The target is an HPr family phosphocarrier protein from a Planctomycetaceae bacterium. The site is a mostly helical surface where hydrophobic side chains lie among polar and charged ones.

Target sequence: MSVSMGKSQTETRSVELCLEQGLHLRVCSLLVSIVTPFDGSVKISHQDRTADATSMFELLQLVALKGAVLEIEANGNDPTSVIDQIEEVLSGKREY

The starting design, a 94-residue minibinder: SERESFEELERRVERLEASPSLSPRQREKLRVLRIAARAGAAESDNPADREEAAEFLEVFLEKVAGDKDAALRLLRRLKERHPKFNVREEEIRQ

Modelled complex:
Amino acid sequence: MSVSMGKSQTETRSVELCLEQGLHLRVCSLLVSIVTPFDGSVKISHQDRTADATSMFELLQLVALKGAVLEIEANGNDPTSVIDQIEEVLSGKREY
Amino acid sequence: SERESFEELERRVERLEASPSLSPRQREKLRVLRIAARAGAAESDNPADREEAAEFLEVFLEKVAGDKDAALRLLRRLKERHPKFNVREEEIRQ
Repeated sequence: MSVSMGKSQTETRSVELCLEQGLHLRVCSLLVSIVTPFDGSVKISHQDRTADATSMFELLQLVALKGAVLEIEANGNDPTSVIDQIEEVLSGKREY
Repeated sequence: SERESFEELERRVERLEASPSLSPRQREKLRVLRIAARAGAAESDNPADREEAAEFLEVFLEKVAGDKDAALRLLRRLKERHPKFNVREEEIRQ
């Protein structure tokens, strides 16, 4: 039986940034490493800025500090899984 | 040390951000620079991690300043020392 790729799904989630140092360099690098293998696209928004989550420069330019509410939008195959991983990082539940 | 340099830079940028005469574009650039300096200061006590962060911050600052040639030169040097570094030259050219 052949398995065709399913339709892309889009999911969004609001996540509060709990990291004391905000979206600093090592956190952005970890997010890029999580998202890069994801089959789809991920955007993270803060206020009026939106970043492609595979770009360290765009993530840093969100200028997100502790307490910022970030909107995560993932479009692809199993977007819930990638959003869960991103949330673990932003909530301070994953070592980096 | 490089750690003191990042913290000193952050304090200087915070003082500049307090100026009421900044344009919105200048204020945004200072905000980005402050976050980059704080990220460098927050990096590990491991000297190699701090050195890598300092090199990336130089690339980032040159890109934000609009000097793509300087940013590309610095990025190539950074990747020679840290071959697994995730930033592509294409990001600089955007």

Every structure and outcome here reflects a computer model's reading of the interface rather than an experiment. Each variant is made from, and compared with, the baseline, meaning the best design so far.

## Variant 1: R34T

If R34T is made, binding is likely to be comparable. Neither arginine nor threonine at this helix 2 position holds a steady contact with the target, which may explain the tolerance. The starting design remains the baseline.

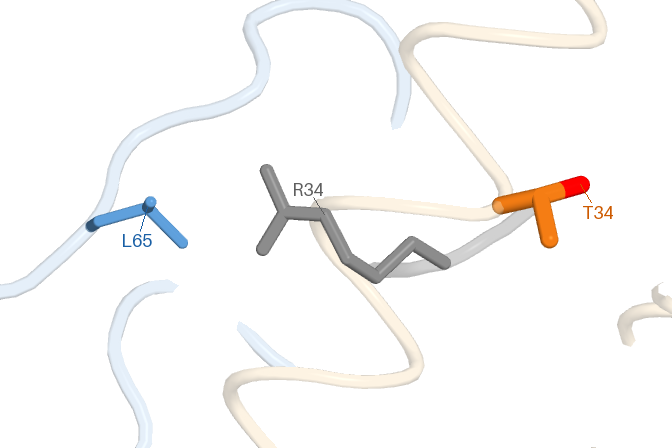
R34T near target Leu65, with the old side chain gray, the new one orange and target residues blue. Only one of the repeated predictions is pictured each time, with dashes for its possible hydrogen bonds; the discussion ignores those that don't recur across predictions.

## Variant 2: R34K

Predicted affinity increases following R34K, and the swap is kept. Lysine preserves the positive charge but makes no steady contact either. Binder Ala53 now packs against target Leu25, though the contacts do not show why lysine should help.

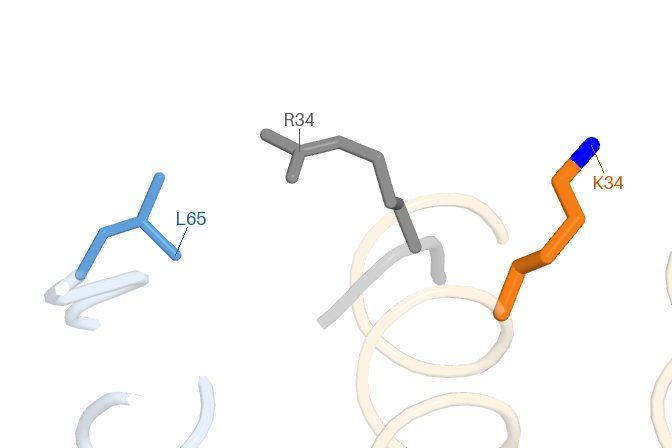
R34K near target Leu65.

## Variant 3: R31F, V32E, E43L

With R31F, V32E and E43L in helix 2, the variant is modelled as far worse than the baseline, with no reliable docked structure. Binder Arg31 had no steady contact, but Val32 lay against target Leu60 and Gln61, and Glu43 hydrogen-bonded to target His24. A charge beside leucine and a lost hydrogen bond are both plausible costs.

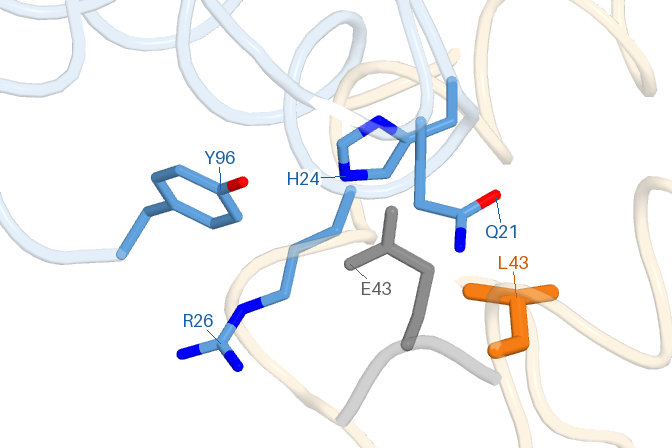
E43L laid onto the earlier pose, with target Gln21, His24 and Arg26.

## Variant 4: F56M, K63L

Given F56M and K63L in helix 3, the variant is expected to fall short of the baseline. Binder Phe56 spanned target Leu25, Met56, Phe57 and Leu60, whereas methionine reaches only Leu25 and Arg26. Binder Leu63 merely grazes target Phe57, where lysine packed. A flexible chain probably covers this hydrophobic patch less well than a broad ring.

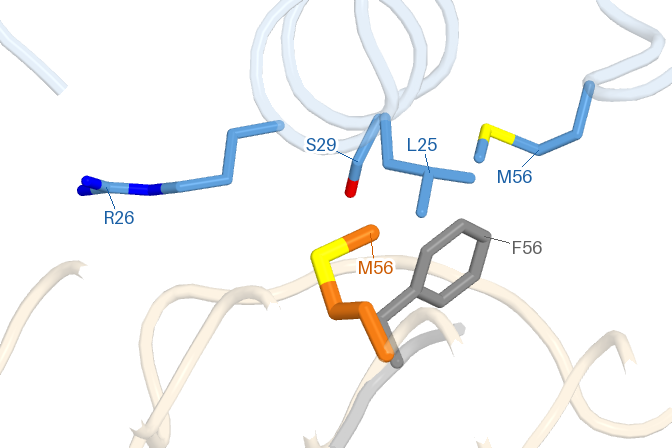
F56M with target Leu25, Arg26, Ser29 and Met56, the old binder laid onto the new pose.

## Variant 5: A39Q

If A39Q is made, binding is likely to be better, and this becomes the baseline. Alanine in helix 2 only brushed target Gln21. Glutamine hydrogen-bonds to that residue's backbone, suggesting that a long polar side chain suits this loop.

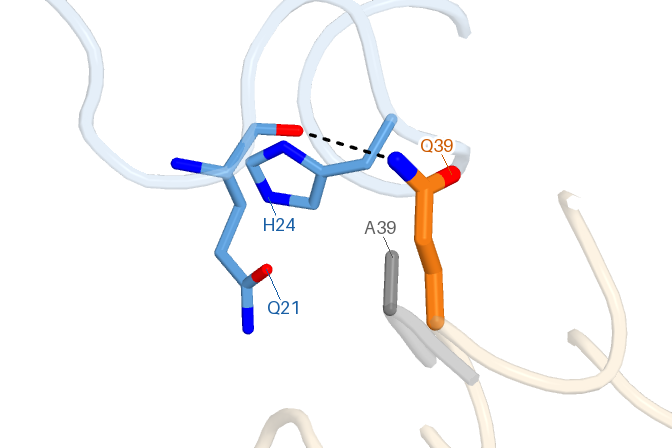
A39Q with target Gln21 and His24.

## Variant 6: I35R

Computed affinity decreases following I35R, so the baseline stands. Both side chains at this helix 2 position only skim target Val63. The cost may be indirect, since packing is lost between binder Phe56 and target Phe57, and between binder Asp49 and target Arg26.

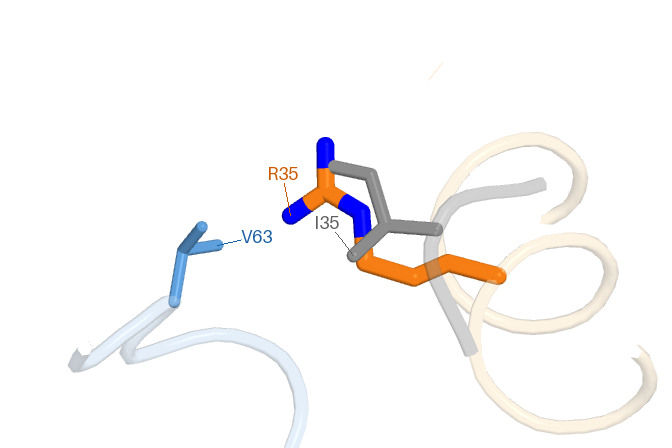
I35R with target Val63.

## Variant 7: Q39N, D49Q, K63W

The variant combining Q39N, D49Q and K63W performs worse than the baseline in prediction. Binder Asn39, one carbon shorter than glutamine, loses the bond to target Gln21, and neutral Gln49 gives up the salt bridge to target Arg26. Binder Trp63 rests on target Phe57 as lysine did. The lost polar links are the likeliest cause.

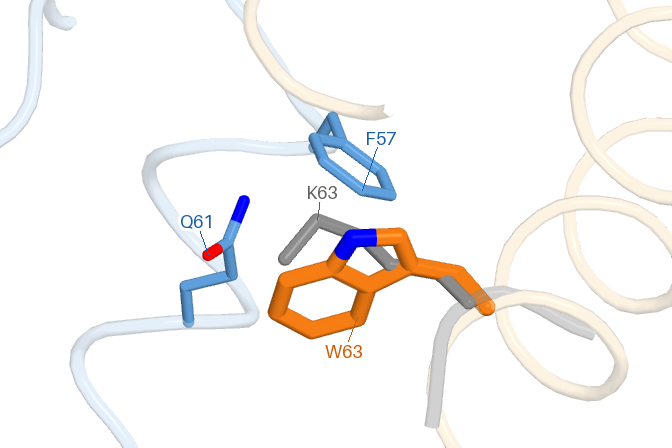
K63W with target Phe57 and Gln61, the old binder laid onto the new pose.

## Variant 8: K29L, D49N, V59S

Given K29L, D49N and V59S, binding is expected to fall far below the baseline, and no convincing complex emerges. Binder Lys29 had packed against target Gln61, and Val59 lightly against target Phe57. Asparagine resembles binder Asp49 in shape but lacks the charge that paired with target Arg26. That loss may matter, though no swap is isolated.

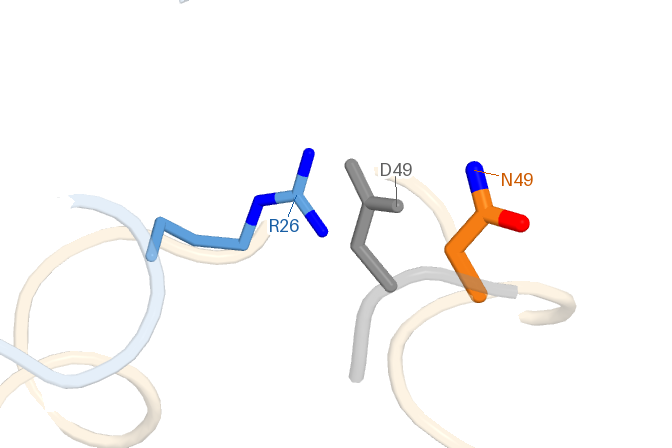
D49N laid onto the earlier pose, with target Arg26.

## Variant 9: K29M, A42E, E43Y

If K29M, A42E and E43Y are made in helix 2, binding is likely to be far poorer. Binder position 29 leaves target Gln61, position 42 loses its light touch on target Gln21, and Tyr43 trades packing on target His24 for a graze of Gln21. Binder Gln39 also loses its hydrogen bond, so the larger side chains may fit this loop badly.

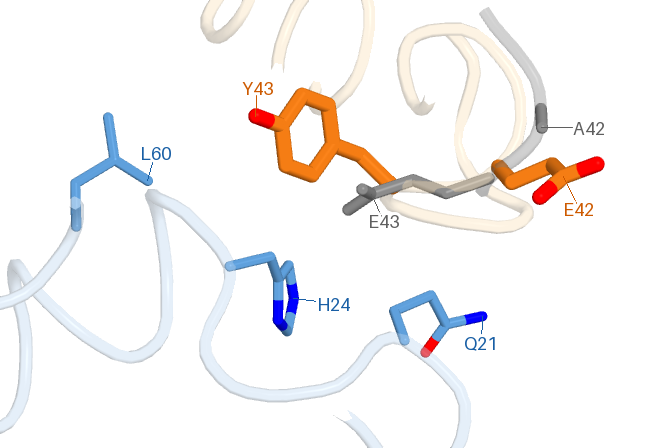
E43Y and A42E with target Gln21, His24 and Leu60, the old binder laid onto the new pose.

## Variant 10: A41Q, E52I

Predicted affinity increases following A41Q and E52I, and both are carried forward. Binder Gln41 just reaches target Gln21, where alanine had no steady contact. In helix 3, Ile52 brushes target Leu25, a sensible hydrophobic partner, where glutamate brushed Ser29.

The binder also shifts, bringing its Arg31 to hydrogen-bond with the backbone of target Gln61, though close to the like charge of target Arg49. The gain may owe more to this repositioning than to either light contact.

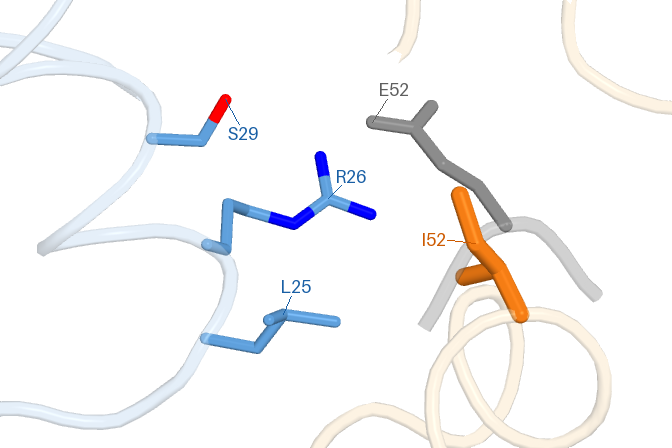
E52I with target Leu25, Arg26 and Ser29.

## Variant 11: V87I

The V87I variant is computed to bind far worse than the baseline. Valine and isoleucine in this binder loop both pack against target Met56 and Phe57, but the binder moves and its Arg31 loses the bond to target Gln61. Perhaps there is no room for an extra carbon.

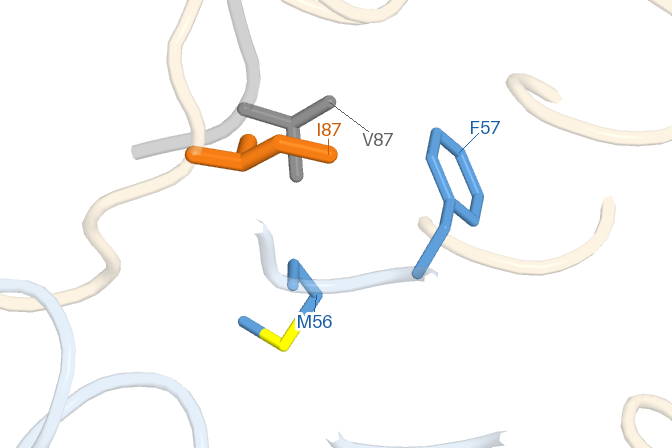
V87I with target Met56 and Phe57.

## Variant 12: R3I

Given R3I, the variant is expected to bind less well than the baseline. Arginine, near the binder's N-terminus, grazed target Gln21, while isoleucine has no steady partner. The binder shifts and its Arg31 again loses the Gln61 bond, but so faint an original contact explains little.

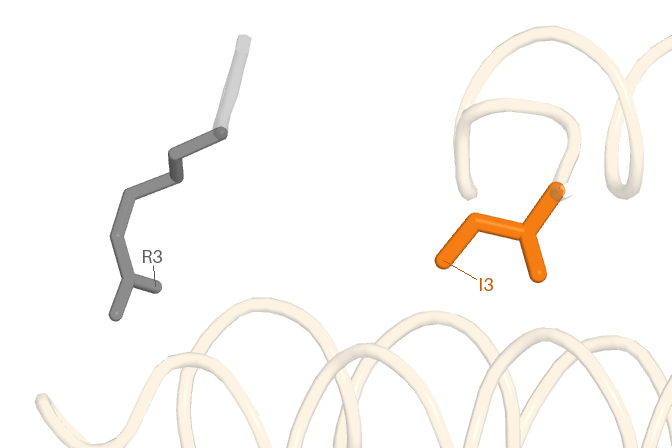
R3I, with the old binder laid onto the new pose and no target residue close enough to draw.

## Variant 13: I35R, G40A, N86H

If I35R, G40A and N86H are made, binding is likely to be better, and all three enter the baseline. Binder Ile35, by now packed against target Leu60 and Gln61, becomes an arginine that skims Val63 and Leu65. Binder Ala40, like glycine, has no steady contact but may stabilize helix 2. In the binder loop, Asn86 hydrogen-bonded to target Ser29 and touched Val32; histidine bonds to Ser29 through its backbone and packs against Ser33.

The pose changes, setting binder Lys29 on target Phe57 and binder Val32 on target Leu60. I35R alone was unfavorable in an earlier baseline, so either its effect depends on context or its companions outweigh it.

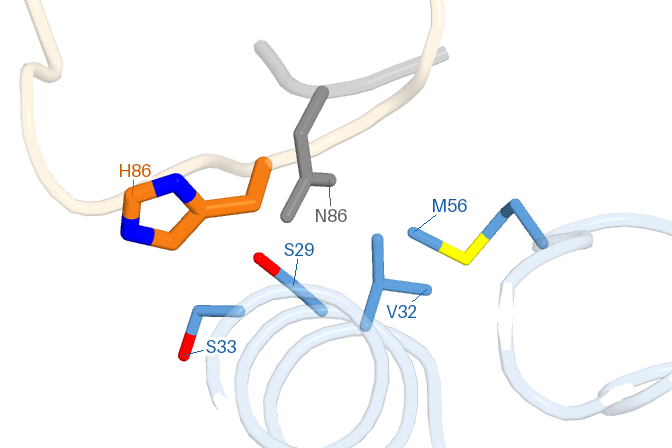
N86H with target Ser29, Val32, Ser33 and Met56.

## Variant 14: A53K

Modelled affinity drops sharply following A53K. Lysine in helix 3 packs against target Leu25, which alanine only grazed, but binder Lys29 and Leu33 both lose target Phe57. A long, charged side chain beside leucine may lever the binder out of place.

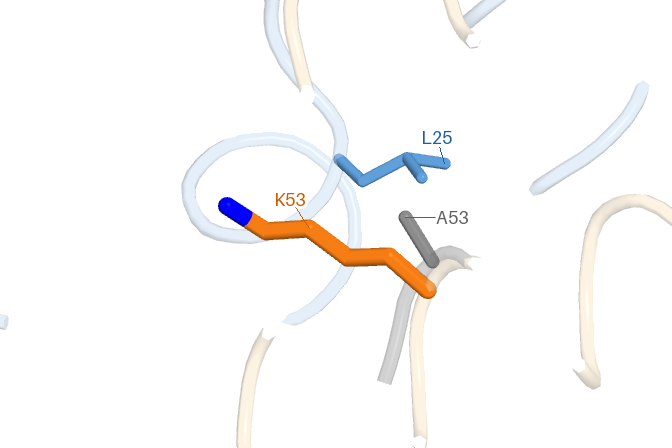
A53K with target Leu25.

## Variant 15: L33A, F85L

With L33A and F85L, the variant performs far worse than the baseline in prediction. Binder Leu33 in helix 2 packed against target Phe57, and alanine loses that contact. The binder's loop residue Phe85 covered target Leu25, Ser29 and Met56, which leucine only brushes. Both swaps remove hydrophobic bulk and probably leave gaps.

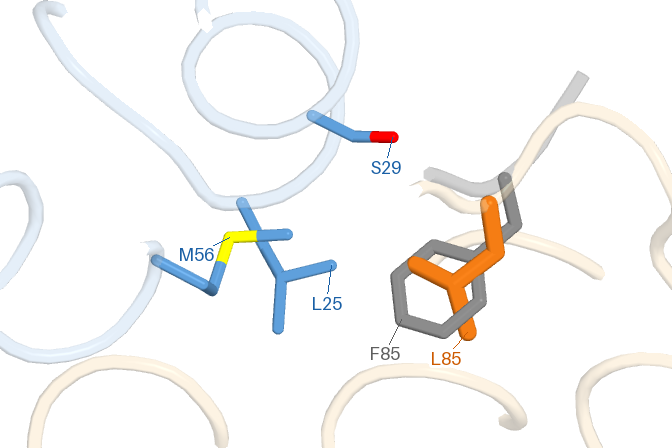
F85L with target Leu25, Ser29 and Met56.

## Variant 16: E43D

Given E43D, the variant is expected to roughly equal the baseline, which stays unchanged. Both acids only graze target Gln21, so shortening this side chain while keeping its charge seems to matter little.

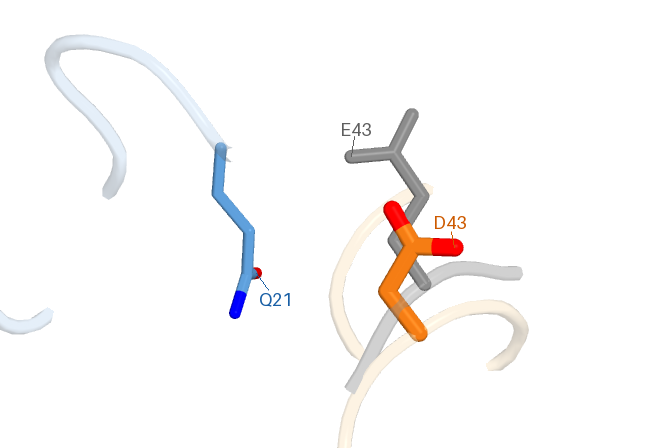
E43D with target Gln21.

## Variant 17: L9I, K29M, H86D

If L9I, K29M and H86D are made, binding is likely to be far poorer. Binder position 9, in helix 1, makes no steady contact either way, and Met29 keeps target Phe57 while adding Gln61. Binder Asp86 retains the backbone bond to target Ser29 but loses Ser33. Replacing a ring with an unpaired charge may be costly, though the contacts hardly explain so large a fall.

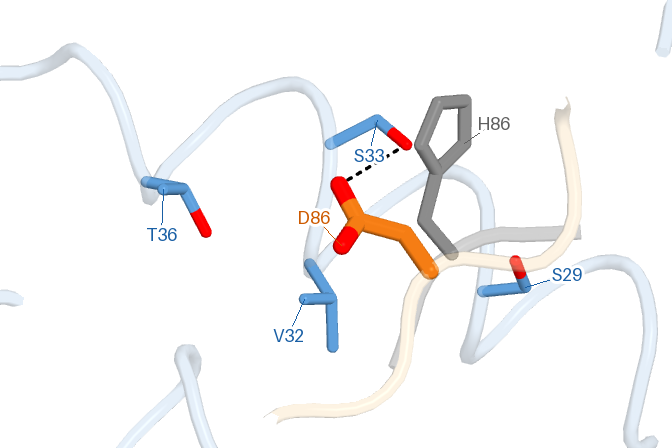
H86D with target Ser29, Val32, Ser33 and Thr36.

## Variant 18: L33A, R35Q, F85R

Predicted affinity decreases steeply following L33A, R35Q and F85R, and no trustworthy binding arrangement is found. Binder Arg35 had only light contacts with target Val63 and Leu65. The likelier costs are removing binder Leu33 from target Phe57, and putting a charge where Phe85 met target Leu25 and Met56.

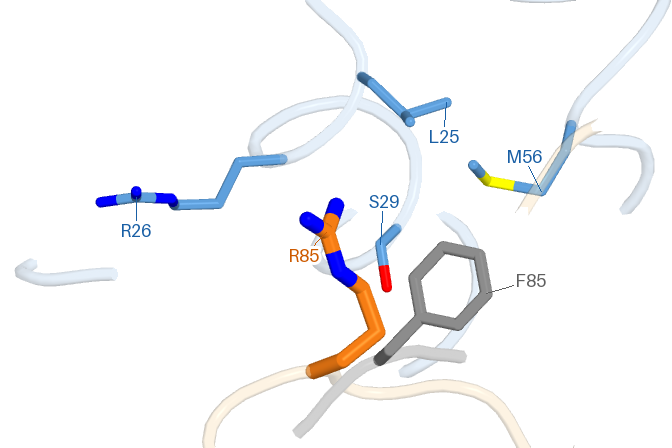
F85R with target Leu25, Arg26, Ser29 and Met56.

## What this target wants

The best design is variant 13, which carries R34K, I35R, A39Q, G40A, A41Q, E52I and N86H. It is predicted to bind far better than the start, with a confidently modelled interface.

Its sequence: SERESFEELERRVERLEASPSLSPRQREKLRVLKRAARQAQAESDNPADREIAAEFLEVFLEKVAGDKDAALRLLRRLKERHPKFHVREEEIRQ

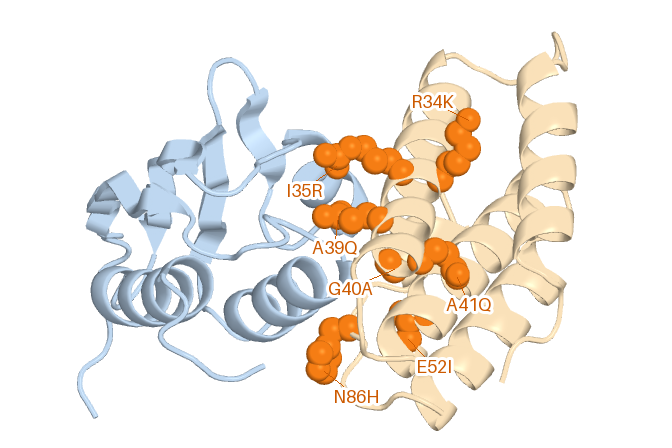
The final complex, with the target pale blue, the binder pale orange and side chains that differ from the start as orange spheres.

The predictions favor close hydrophobic cover of target Leu25, Met56, Phe57 and Leu60. The binder supplies it with aromatic rings at 56, 60 and 85, leucine at 33, and valines at 32 and 87.

Around this core, they favor well-matched polar partners: binder Asp49 for target Arg26, Gln39 for the backbone of target Gln21, and Glu91 for target Ser55 and the adjoining backbone. The binder loop adds backbone bonds from Lys84 and His86 to target Ser29.

They disfavor enlarging binder Val87 or putting lysine at 53. Shrinking the core side chains, placing charges among them and neutralizing Asp49 also look best avoided, although those swaps were tested only in combinations.